Fitting a Two-Helix Minibinder to an Arginine-Rich, Greasy Surface on Nocardia Nitroreductase

The target was a nitroreductase from Nocardia, and the site on it posed a mixed chemical problem. Much of the surface was made of helices lined with leucine, valine and alanine, which favor greasy partners. Scattered among them were many arginines, which carry positive charge and hold water tightly unless something compensates them. At one edge, loops displayed tryptophans, broad aromatic surfaces that can also form hydrogen bonds. A binder had to serve all three kinds of chemistry at once. All structures and binding effects described here were computed, not observed in an experiment.

The target chain, which may be one domain of the full protein, was: MGHRIETAVHYGEQVPRNPLSAVGRAIARRPSVMRAAPAVVRLERLVRRLSGGRRGVLDIAGLPSMELTVTGRKSGLPRTVSLLYVPDGPDTYLLVGSNWGRPGHPAWSANLDAAEHAEIHSGGERFKVRVRRLAGPERDSAWQRAVAYWPGYTMEQRLAGPRVFRIYQLSRI

The binder was a minibinder of 75 residues, and it began as: SLKGLSPAELEQVREELIEAGYVTMNTFMGKMQEAEEESEGPEEMEARKMAAVDEFERLLAALEQAQAELEEAEQ

Folding the sequences together gives this model.
Amino acid sequence: MGHRIETAVHYGEQVPRNPLSAVGRAIARRPSVMRAAPAVVRLERLVRRLSGGRRGVLDIAGLPSMELTVTGRKSGLPRTVSLLYVPDGPDTYLLVGSNWGRPGHPAWSANLDAAEHAEIHSGGERFKVRVRRLAGPERDSAWQRAVAYWPGYTMEQRLAGPRVFRIYQLSRI
Amino acid sequence: SLKGLSPAELEQVREELIEAGYVTMNTFMGKMQEAEEESEGPEEMEARKMAAVDEFERLLAALEQAQAELEEAEQ
């Protein structure tokens, strides 16, 4: 799971309501969620104050998000993770395996290497996609498009050191 | 101390603090994702997430202190 604090703007989307679900209430009251959101707001305010209002740590909120479900390579069970993606045409999505700049590849990328298909949940829709890992010049071109879309990938590459980020093209079926 | 730094040096400190804010956010998000991907159950996952929140809050407090010192030096 990538992150829970990311803000996504989805005009016209109706927020699901489940006020009577004991499970929904238990999830919403998890201690990590209850503490994390105010701390992220404090960091955002700090960075904006330092930058005269021009920059914030939530700039990444300009990237759209999805939930990706793919068969776990080791378990054989469905694994769902929240990810940011780069749109790359109608019905086409790029996933960049930056892992937030950490040195290792994200676990979801190993699952995608073993899969031909995955499921995306985004914008209130669920749909199947074909998975293709990009290689060679095609991968390098996709990297340049991803950086053009969100230049912060260059910071993540610097943090990750010599690791070459895996890039996947997901196409709606 | 930041007193005695030139305006150019203070501007460099400001940029370094902004960068540290981004690194702090990226580190936090990476640890939250790792907890979800690698934990063997919901109790382990939540414990790892709380540890990540604890670290995030410590780094944030240090950044807030550094911001206050920078602003004092710029007065």
């Amino acid at each position: 799971m990538g992150h829970r604090i990311e803000t996504a703007v989805h005009y016209g989307e109706q927020v699901p309501r489940n006020p009577l679900s004991a499970v929904g209430r238990a999830i919403a009251r998890r201690p990590s969620v209850m503490r994390a959101a105010p701390a992220v707001v404090r960091l955002e305010r700090l960075v904006r104050r330092l930058s005269g209002g021009r920059r914030g740590v939530l700039d990444i909120a300009g990237l759209p998000s999805m939930e990706l479900t793919v068969t776990g390579r080791k378990s054989g069970l469905p694994r769902t993770v929240s990810l940011l993606y780069v749109p790359d045409g109608p019905d086409t999505y790029l996933l960049v395996g930056s892992n937030w700049g950490r040195p290792g590849h994200p676990a979801w990328s190993a699952n995608l290497d073993a899969a031909e298909h995955a499921e995306i949940h985004s914008g209130g829709e669920r749909f199947k996609v074909r998975v293709r890992r990009l290689a060679g010049p095609e991968r390098d071109s996709a990297w340049q498009r991803a950086v053009a879309y969100w230049p912060g990938y260059t910071m993540e590459q610097r943090l990750a050191g010599p690791r070459v980020f895996r890039i996947y093209q997901l196409s709606r079926i | 101390s930041l007193k005695g730094l030139s305006p150019a040096e203070l501007e460099q400190v400001r940029e370094e603090l902004i960068e540290a804010g981004y690194v702090t956010m990226n580190t936090f998000m990476g640890k939250m994702q790792e907890a979800e991907e690698e934990s063997e159950g919901p109790e382990e996952m939540e414990a790892r997430k709380m540890a990540a929140v604890d670290e995030f809050e410590r780094l944030l407090a240090a950044l807030e202190q550094a911001q206050a010192e920078l602003e004092e030096a710029e007065q």

Two binder helices carried the modelled interface. Helix 1 ran past target residues L50, R55, M155 and R158 to the loop around W100 and R102. Helix 2 lay along the target helix containing R35, A39, R42, L46 and R49. Acidic residues on the binder faced many of the arginines: E15 met R55, E19 met R158, E34 met R102, D54 and E57 met R35, E64 met R42, and E71 met R49. Between them, binder residues such as M25, F56 and L60 covered greasy ground around V40 and L43.

The first round made three replacements on helix 2: E46→W, D54→Q and L70→V. In the starting design, E46 hydrogen-bonded to target S32, D54 formed a salt bridge with target R35, and L70 only grazed L50. The combination was predicted to bind worse, so the starting design remained the working design. W46 now rested against A28, while Q54 and V70 had no steady partner on the target. On helix 1, R14 lost its hydrogen bond to the backbone of L50, and Y22 lost its contact with M155. A likely contributor was the missing charge at position 54, since glutamine is neutral and cannot form a salt bridge with R35, but the three effects cannot be separated.

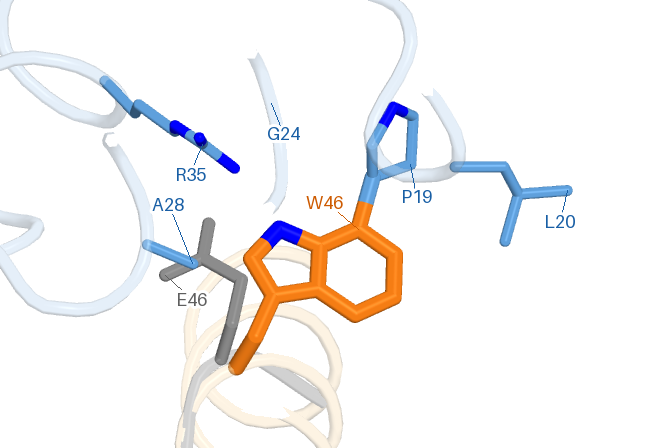
E46→W on the binder, with the old side chain in gray, the new one in orange, and target residues P19, L20, G24, A28 and R35 in blue. Each close-up shows one of several predicted models, with close polar atoms joined by dashes; the discussion ignores those that don't recur across predictions.

The next round turned to helix 1 with E36→R, which swapped a negative side chain for a longer, positive one. E36 had no steady contact with the target. The replacement was predicted to be neutral, and the working design did not change. R36 came only lightly near T7, while Q33 lost its hydrogen bond and contact with W100 and Q67 lost its contact with L50. Because E36 had no target partner at this stage, there was probably little at that position to lose.

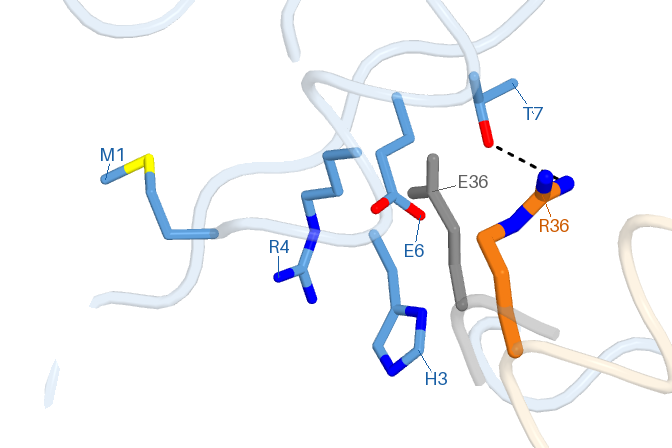
E36→R on the binder, near target residues M1, H3, R4, E6 and T7.

Position 46 then came up again, alone this time, as E46→K. The glutamate still had its hydrogen bond to S32 as its only target contact. Predicted binding stayed about the same, and the working design was kept. K46 made no steady contact, so the model assigned little cost to losing that single polar link in this version of the binder.

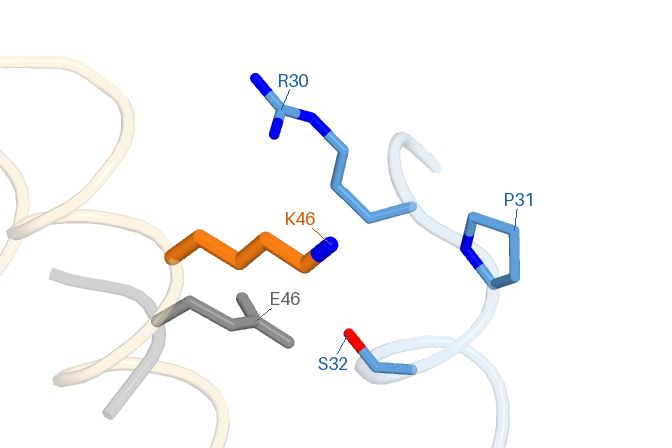
E46→K on the binder, beside target residues R30, P31 and S32.

In the following round the replacement was S39→G, in the loop joining the two helices. S39 touched nothing on the target. This variant was predicted to bind better and became the working design. G39 touched nothing either, and some contacts elsewhere disappeared: the E15 salt bridge with R55, and Y22's contact with G56 and hydrogen bond to its backbone. The contacts therefore do not explain the gain. Glycine does give a loop more backbone freedom than serine, which may have helped, but that is only a guess.

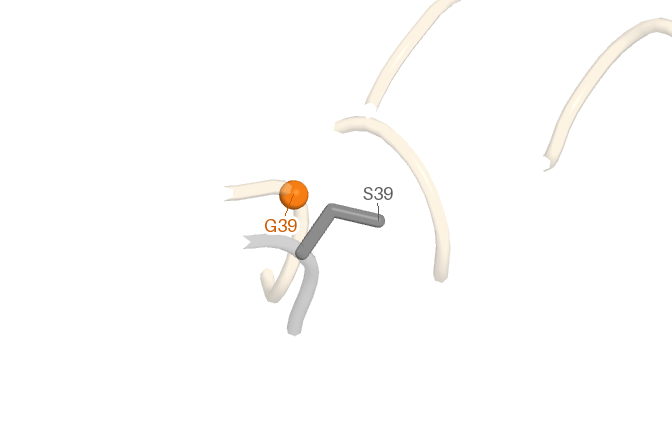
S39→G in the binder's loop, with no target residue close enough to be drawn.

E19→D followed, on helix 1. E19 formed a salt bridge with target R158, and aspartate keeps the negative charge on a side chain one carbon shorter. The replacement was predicted to be strongly deleterious, and the working design stood. The model could not place this variant reliably, so its contacts cannot be read. The shorter reach toward R158 is a plausible cause, not a demonstrated one.

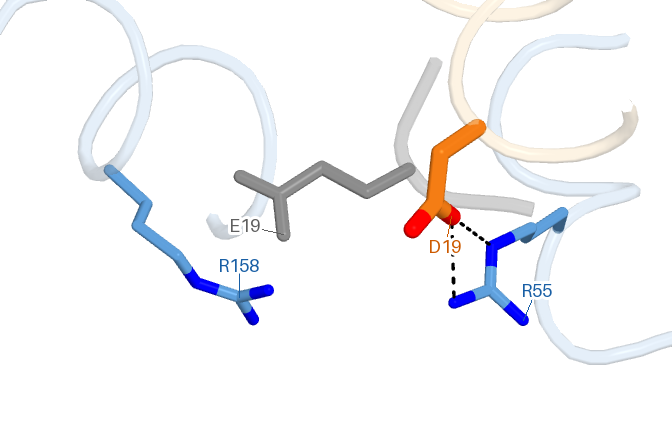
E19→D on the binder, with target residues R55 and R158.

Nearby on the same helix, V23→R replaced a small greasy side chain with a long, charged one. V23 made only a light contact with L159. The variant was predicted to bind better, and it became the working design. R23 itself had no steady contact in this model. Farther along the helix, E36 now touched S82, and the backbone of E37 hydrogen-bonded to R79. Nothing in the contacts ties those changes directly to the arginine, so the source of the improvement stays open.

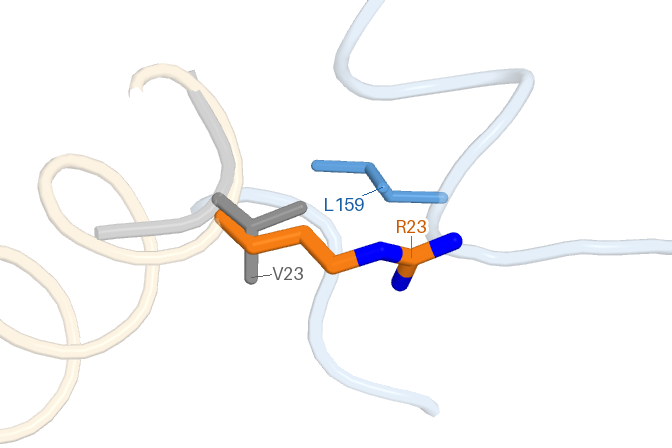
V23→R on the binder, near target residue L159.

The next round combined E19→R on helix 1 with L63→F and E64→Y on helix 2. E19 held its salt bridge with R158, L63 sat lightly against L43 and L46, and E64 paired with R42 while also touching L46. Together the replacements were predicted to bind much worse, and the working design was retained. R19 put a positive charge close to R158, F63 lay against L46, and Y64 kept contact with R42 but without a compensating charge. Some contacts appeared elsewhere, including one between Y22 and G56, and others vanished, including one between T24 and L43. Repulsion at R158 and the lost salt bridges probably contributed, though the round does not divide the blame.

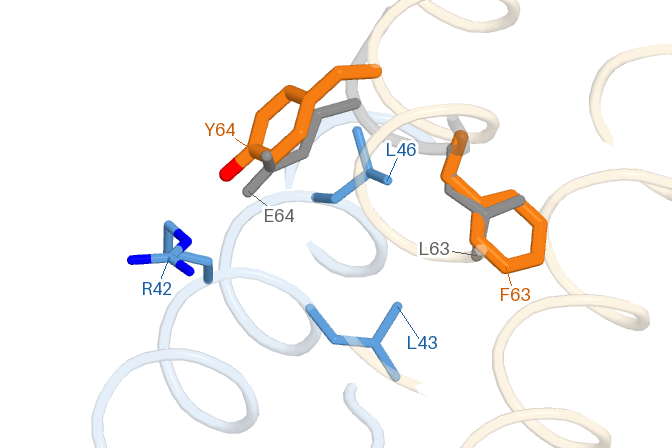
L63→F and E64→Y on the binder, with target residues R42, L43 and L46.

Three more replacements came together on helix 1: N26→Y, F28→V and K31→Y. N26 touched W100 and L159, F28 touched A36 and V40, and K31 passed lightly by R102. The set was predicted to bind better and became the working design. Y26 now contacted W100, W150, M155, E156 and L159. V28 had no steady contact, and Y31 still only brushed R102. The backbone of G30 gained a hydrogen bond to R102, and Y22 and M25 gained contacts with G56 and V57. The broad aromatic side chain of Y26 suits a surface containing two tryptophans, but this round alone cannot show which replacement mattered.

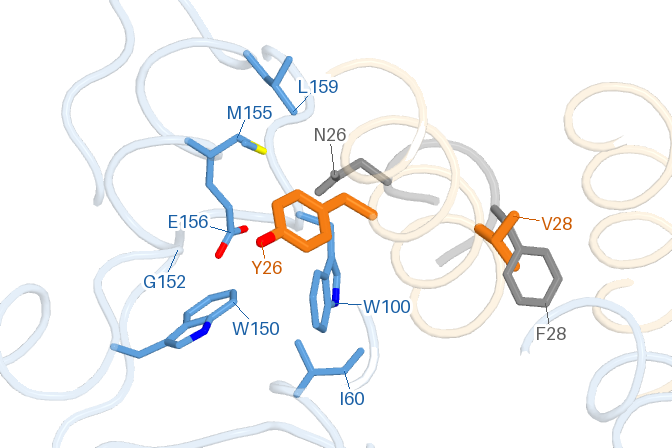
N26→Y and F28→V on the binder, with target residues I60, W100, W150, G152, M155, E156 and L159.

Y22→L tested the neighboring aromatic residue. In the working design, Y22 touched V47, G56, V57 and M155, and its side chain hydrogen-bonded to the backbone of G56. The replacement was predicted to be neutral, leaving the working design as it was. L22 kept only the contact with M155, and the contacts of M29 with I60 and E37 with V81 were also lost. Leucine's greasy character may have partly made up for the missing contacts, since M155 is greasy too.

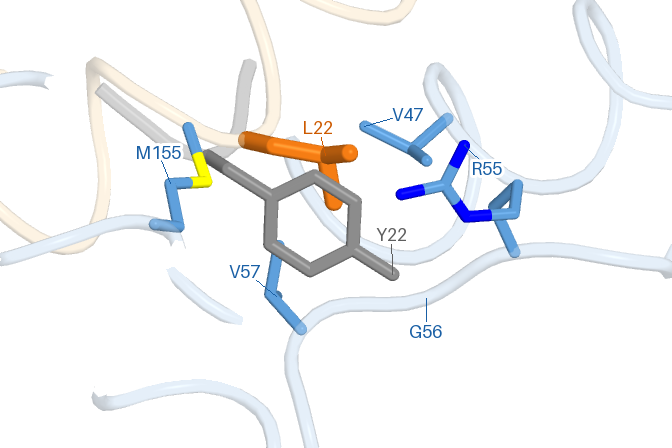
Y22→L on the binder, with target residues V47, R55, G56, V57 and M155.

The next variant removed negative charge in three places, with E34→K, D54→K and E71→A. These residues had formed salt bridges with R102, R35 and R49, respectively, and E71 also lay against R49. The variant was predicted to bind worse and was not carried forward. K34 and K54 now sat close to R102 and R35, while A71 reached nothing. Placing positive side chains beside arginines likely created repulsion where there had been attraction, but the share owed to each position is unknown.

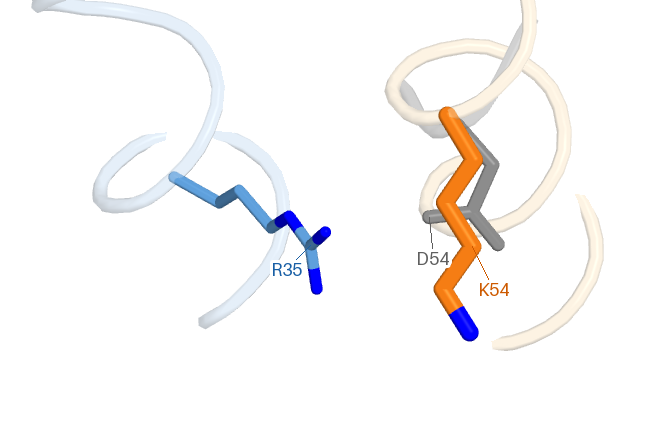
D54→K on the binder, beside target residue R35.

R23→Y revisited a position changed earlier. By this point R23 lay against L159. The swap was predicted to make little difference, and R23 stayed in the working design. Y23 touched both M155 and L159, but E19 lost its salt bridge with R158. The added aromatic contact and the lost charge pairing may have offset each other.

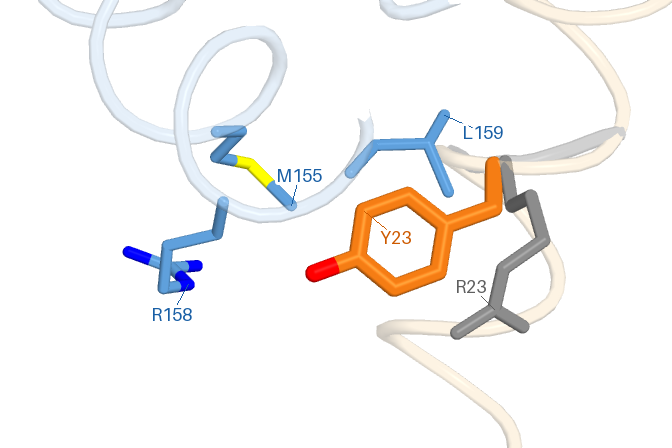
R23→Y on the binder, with target residues M155, R158 and L159.

Another combined round made Y22→Q, E34→D and E57→A. Y22 had the contacts described above, including the hydrogen bond to G56, while E34 and E57 formed salt bridges with R102 and R35. The set was predicted to be strongly deleterious, and the working design was unchanged. Q22 kept the hydrogen bond and its contacts with V57 and M155, but D34 and A57 had no steady target contact. E37 also lost its contact with A107 and its hydrogen bond to that residue's backbone. The loss of two salt bridges is a reasonable suspect, although no single replacement can be held responsible.

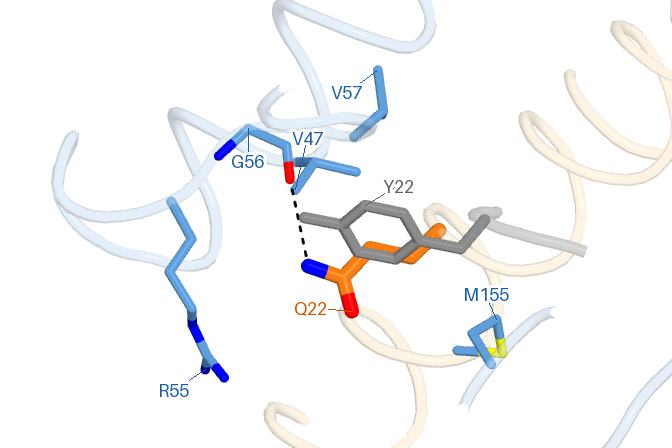
Y22→Q on the binder, with target residues V47, R55, G56, V57 and M155.

Y26→M then examined the tyrosine on its own. Y26 touched W100, W150, M155, E156 and L159. Methionine is also fairly large and greasy, but it is not aromatic. Binding was predicted to be much worse, and Y26 was kept. M26 retained every one of those contacts except M155, while M29 lost I60 and E36 lost V81. Since most local contacts survived, the lost aromatic ring beside the tryptophans is a likely reason.

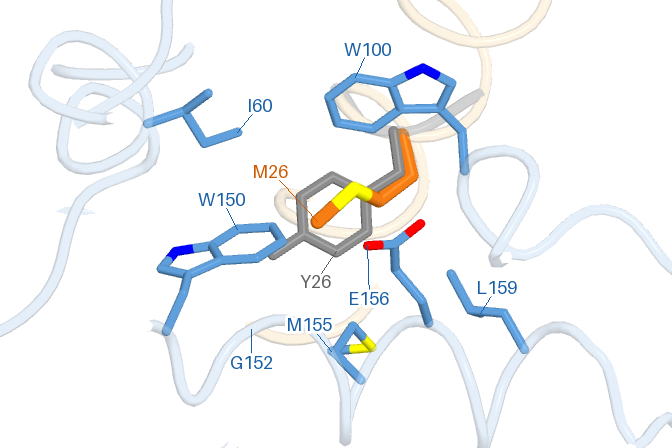
Y26→M on the binder, with target residues I60, W100, W150, G152, M155, E156 and L159.

The following round joined E36→D on helix 1 with E46→M and E64→K on helix 2. By now E36 touched V81 and hydrogen-bonded to both the side chain and backbone of S82. E46 touched P31 and S32 and made the same two kinds of hydrogen bond to S32. E64 paired with R42 and touched L46. The combination was predicted to bind much worse, and the working design held. With no reliable placement for the variant, its new contacts are unknown. K64 would bring a positive charge toward R42, which may be part of the problem.

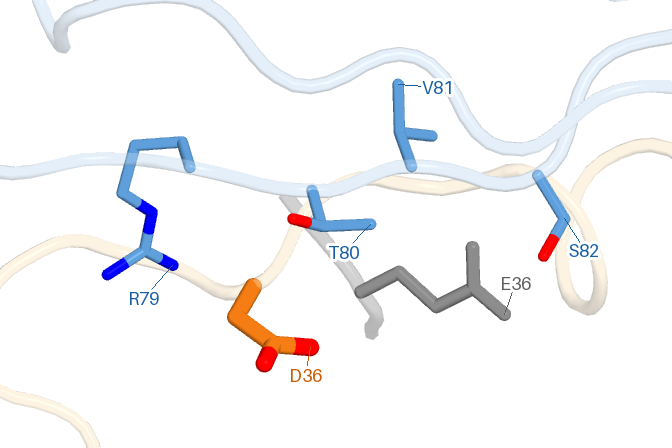
E36→D, with the variant laid onto the earlier design's pose, near target residues R79, T80, V81 and S82.

E46→S isolated position 46 in this later background. E46 still had its contacts with P31 and S32 and its two hydrogen bonds to S32. The replacement was predicted to be strongly deleterious, so E46 stayed. The whole binder shifted in the model: S46 touched A28, E36 hydrogen-bonded to S32, and R23 and M50 lost their contacts with L159 and S32. Serine is short and uncharged, so it probably could not replace glutamate's hold on S32.

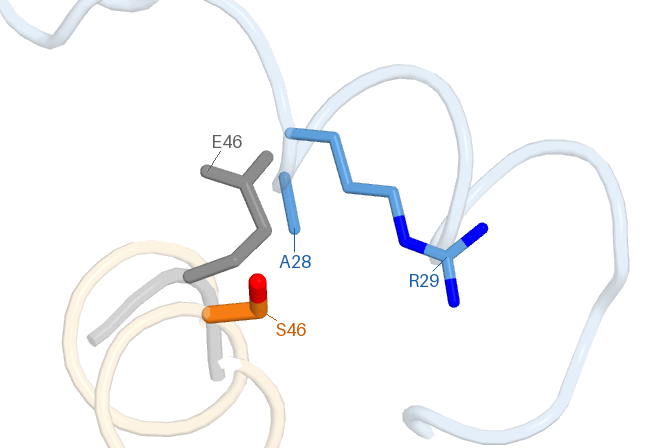
E46→S on the binder, with the old binder laid onto the new pose and target residues A28 and R29 shown.

F56→W enlarged an aromatic side chain on helix 2. F56 lay against A39, V40 and L43. The variant was predicted to bind worse, and the working design kept its phenylalanine. W56 touched the same three residues, so the contacts do not explain the result. The larger ring system may simply have fitted less comfortably.

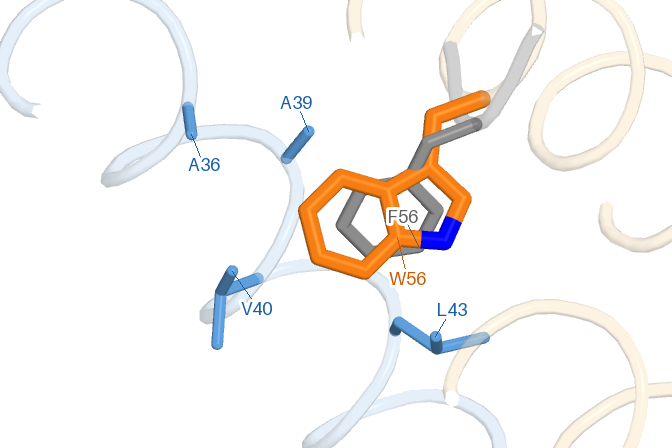
F56→W on the binder, with target residues A36, A39, V40 and L43.

The last round tried Q33→M on helix 1. Q33 hydrogen-bonded to N99 and W100 and lay against W100. The replacement was predicted to be strongly deleterious and was not adopted. M33 touched S82 and W100 but could not make the side-chain hydrogen bonds. The G30 backbone also lost its bond to R102, and the contacts of M29 with I60 and E36 with V81 disappeared. Losing polar partners beside N99 and W100 probably mattered.

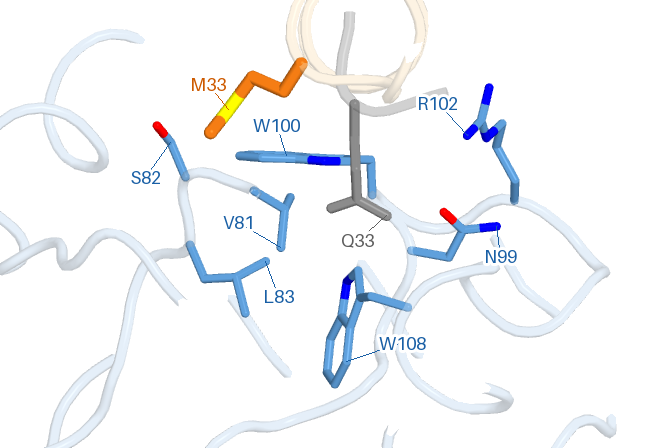
Q33→M on the binder, with target residues V81, S82, L83, N99, W100, R102 and W108.

The overall best was therefore the design carrying S39→G, V23→R, N26→Y, F28→V and K31→Y, predicted to bind far better than the starting design: SLKGLSPAELEQVREELIEAGYRTMYTVMGYMQEAEEEGEGPEEMEARKMAAVDEFERLLAALEQAQAELEEAEQ

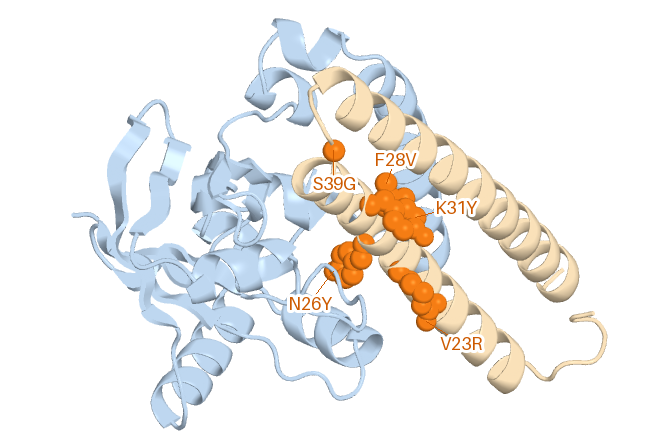
The whole final complex, with the target in pale blue, the binder in pale orange, and the side chains that differ from the start as orange spheres.

Taken together, the predictions favor a binder that answers this target's arginines with acidic side chains. E19 opposite R158 is the clearest case: even the shorter aspartate was predicted to be costly. E34, D54, E57, E64 and E71 fit the same pattern, but they were changed only in combinations, so their separate importance is uncertain. Lysine or arginine facing these target arginines is best avoided.

Near W100 and W150, the predictions favor an aromatic side chain at position 26 and a polar one able to hydrogen-bond at position 33; methionine was a poor substitute at both. Over A39, V40 and L43, position 56 favors phenylalanine over the bulkier tryptophan. Position 46 depends on context: lysine was tolerated early, but serine was costly once glutamate had fuller contacts with P31 and S32, so glutamate is the safer choice there. Positions 22 and 23 look more forgiving, since leucine at 22 and tyrosine at 23 changed little. Glycine at 39 was favored without touching the target, a reminder that contacts alone do not account for every predicted gain.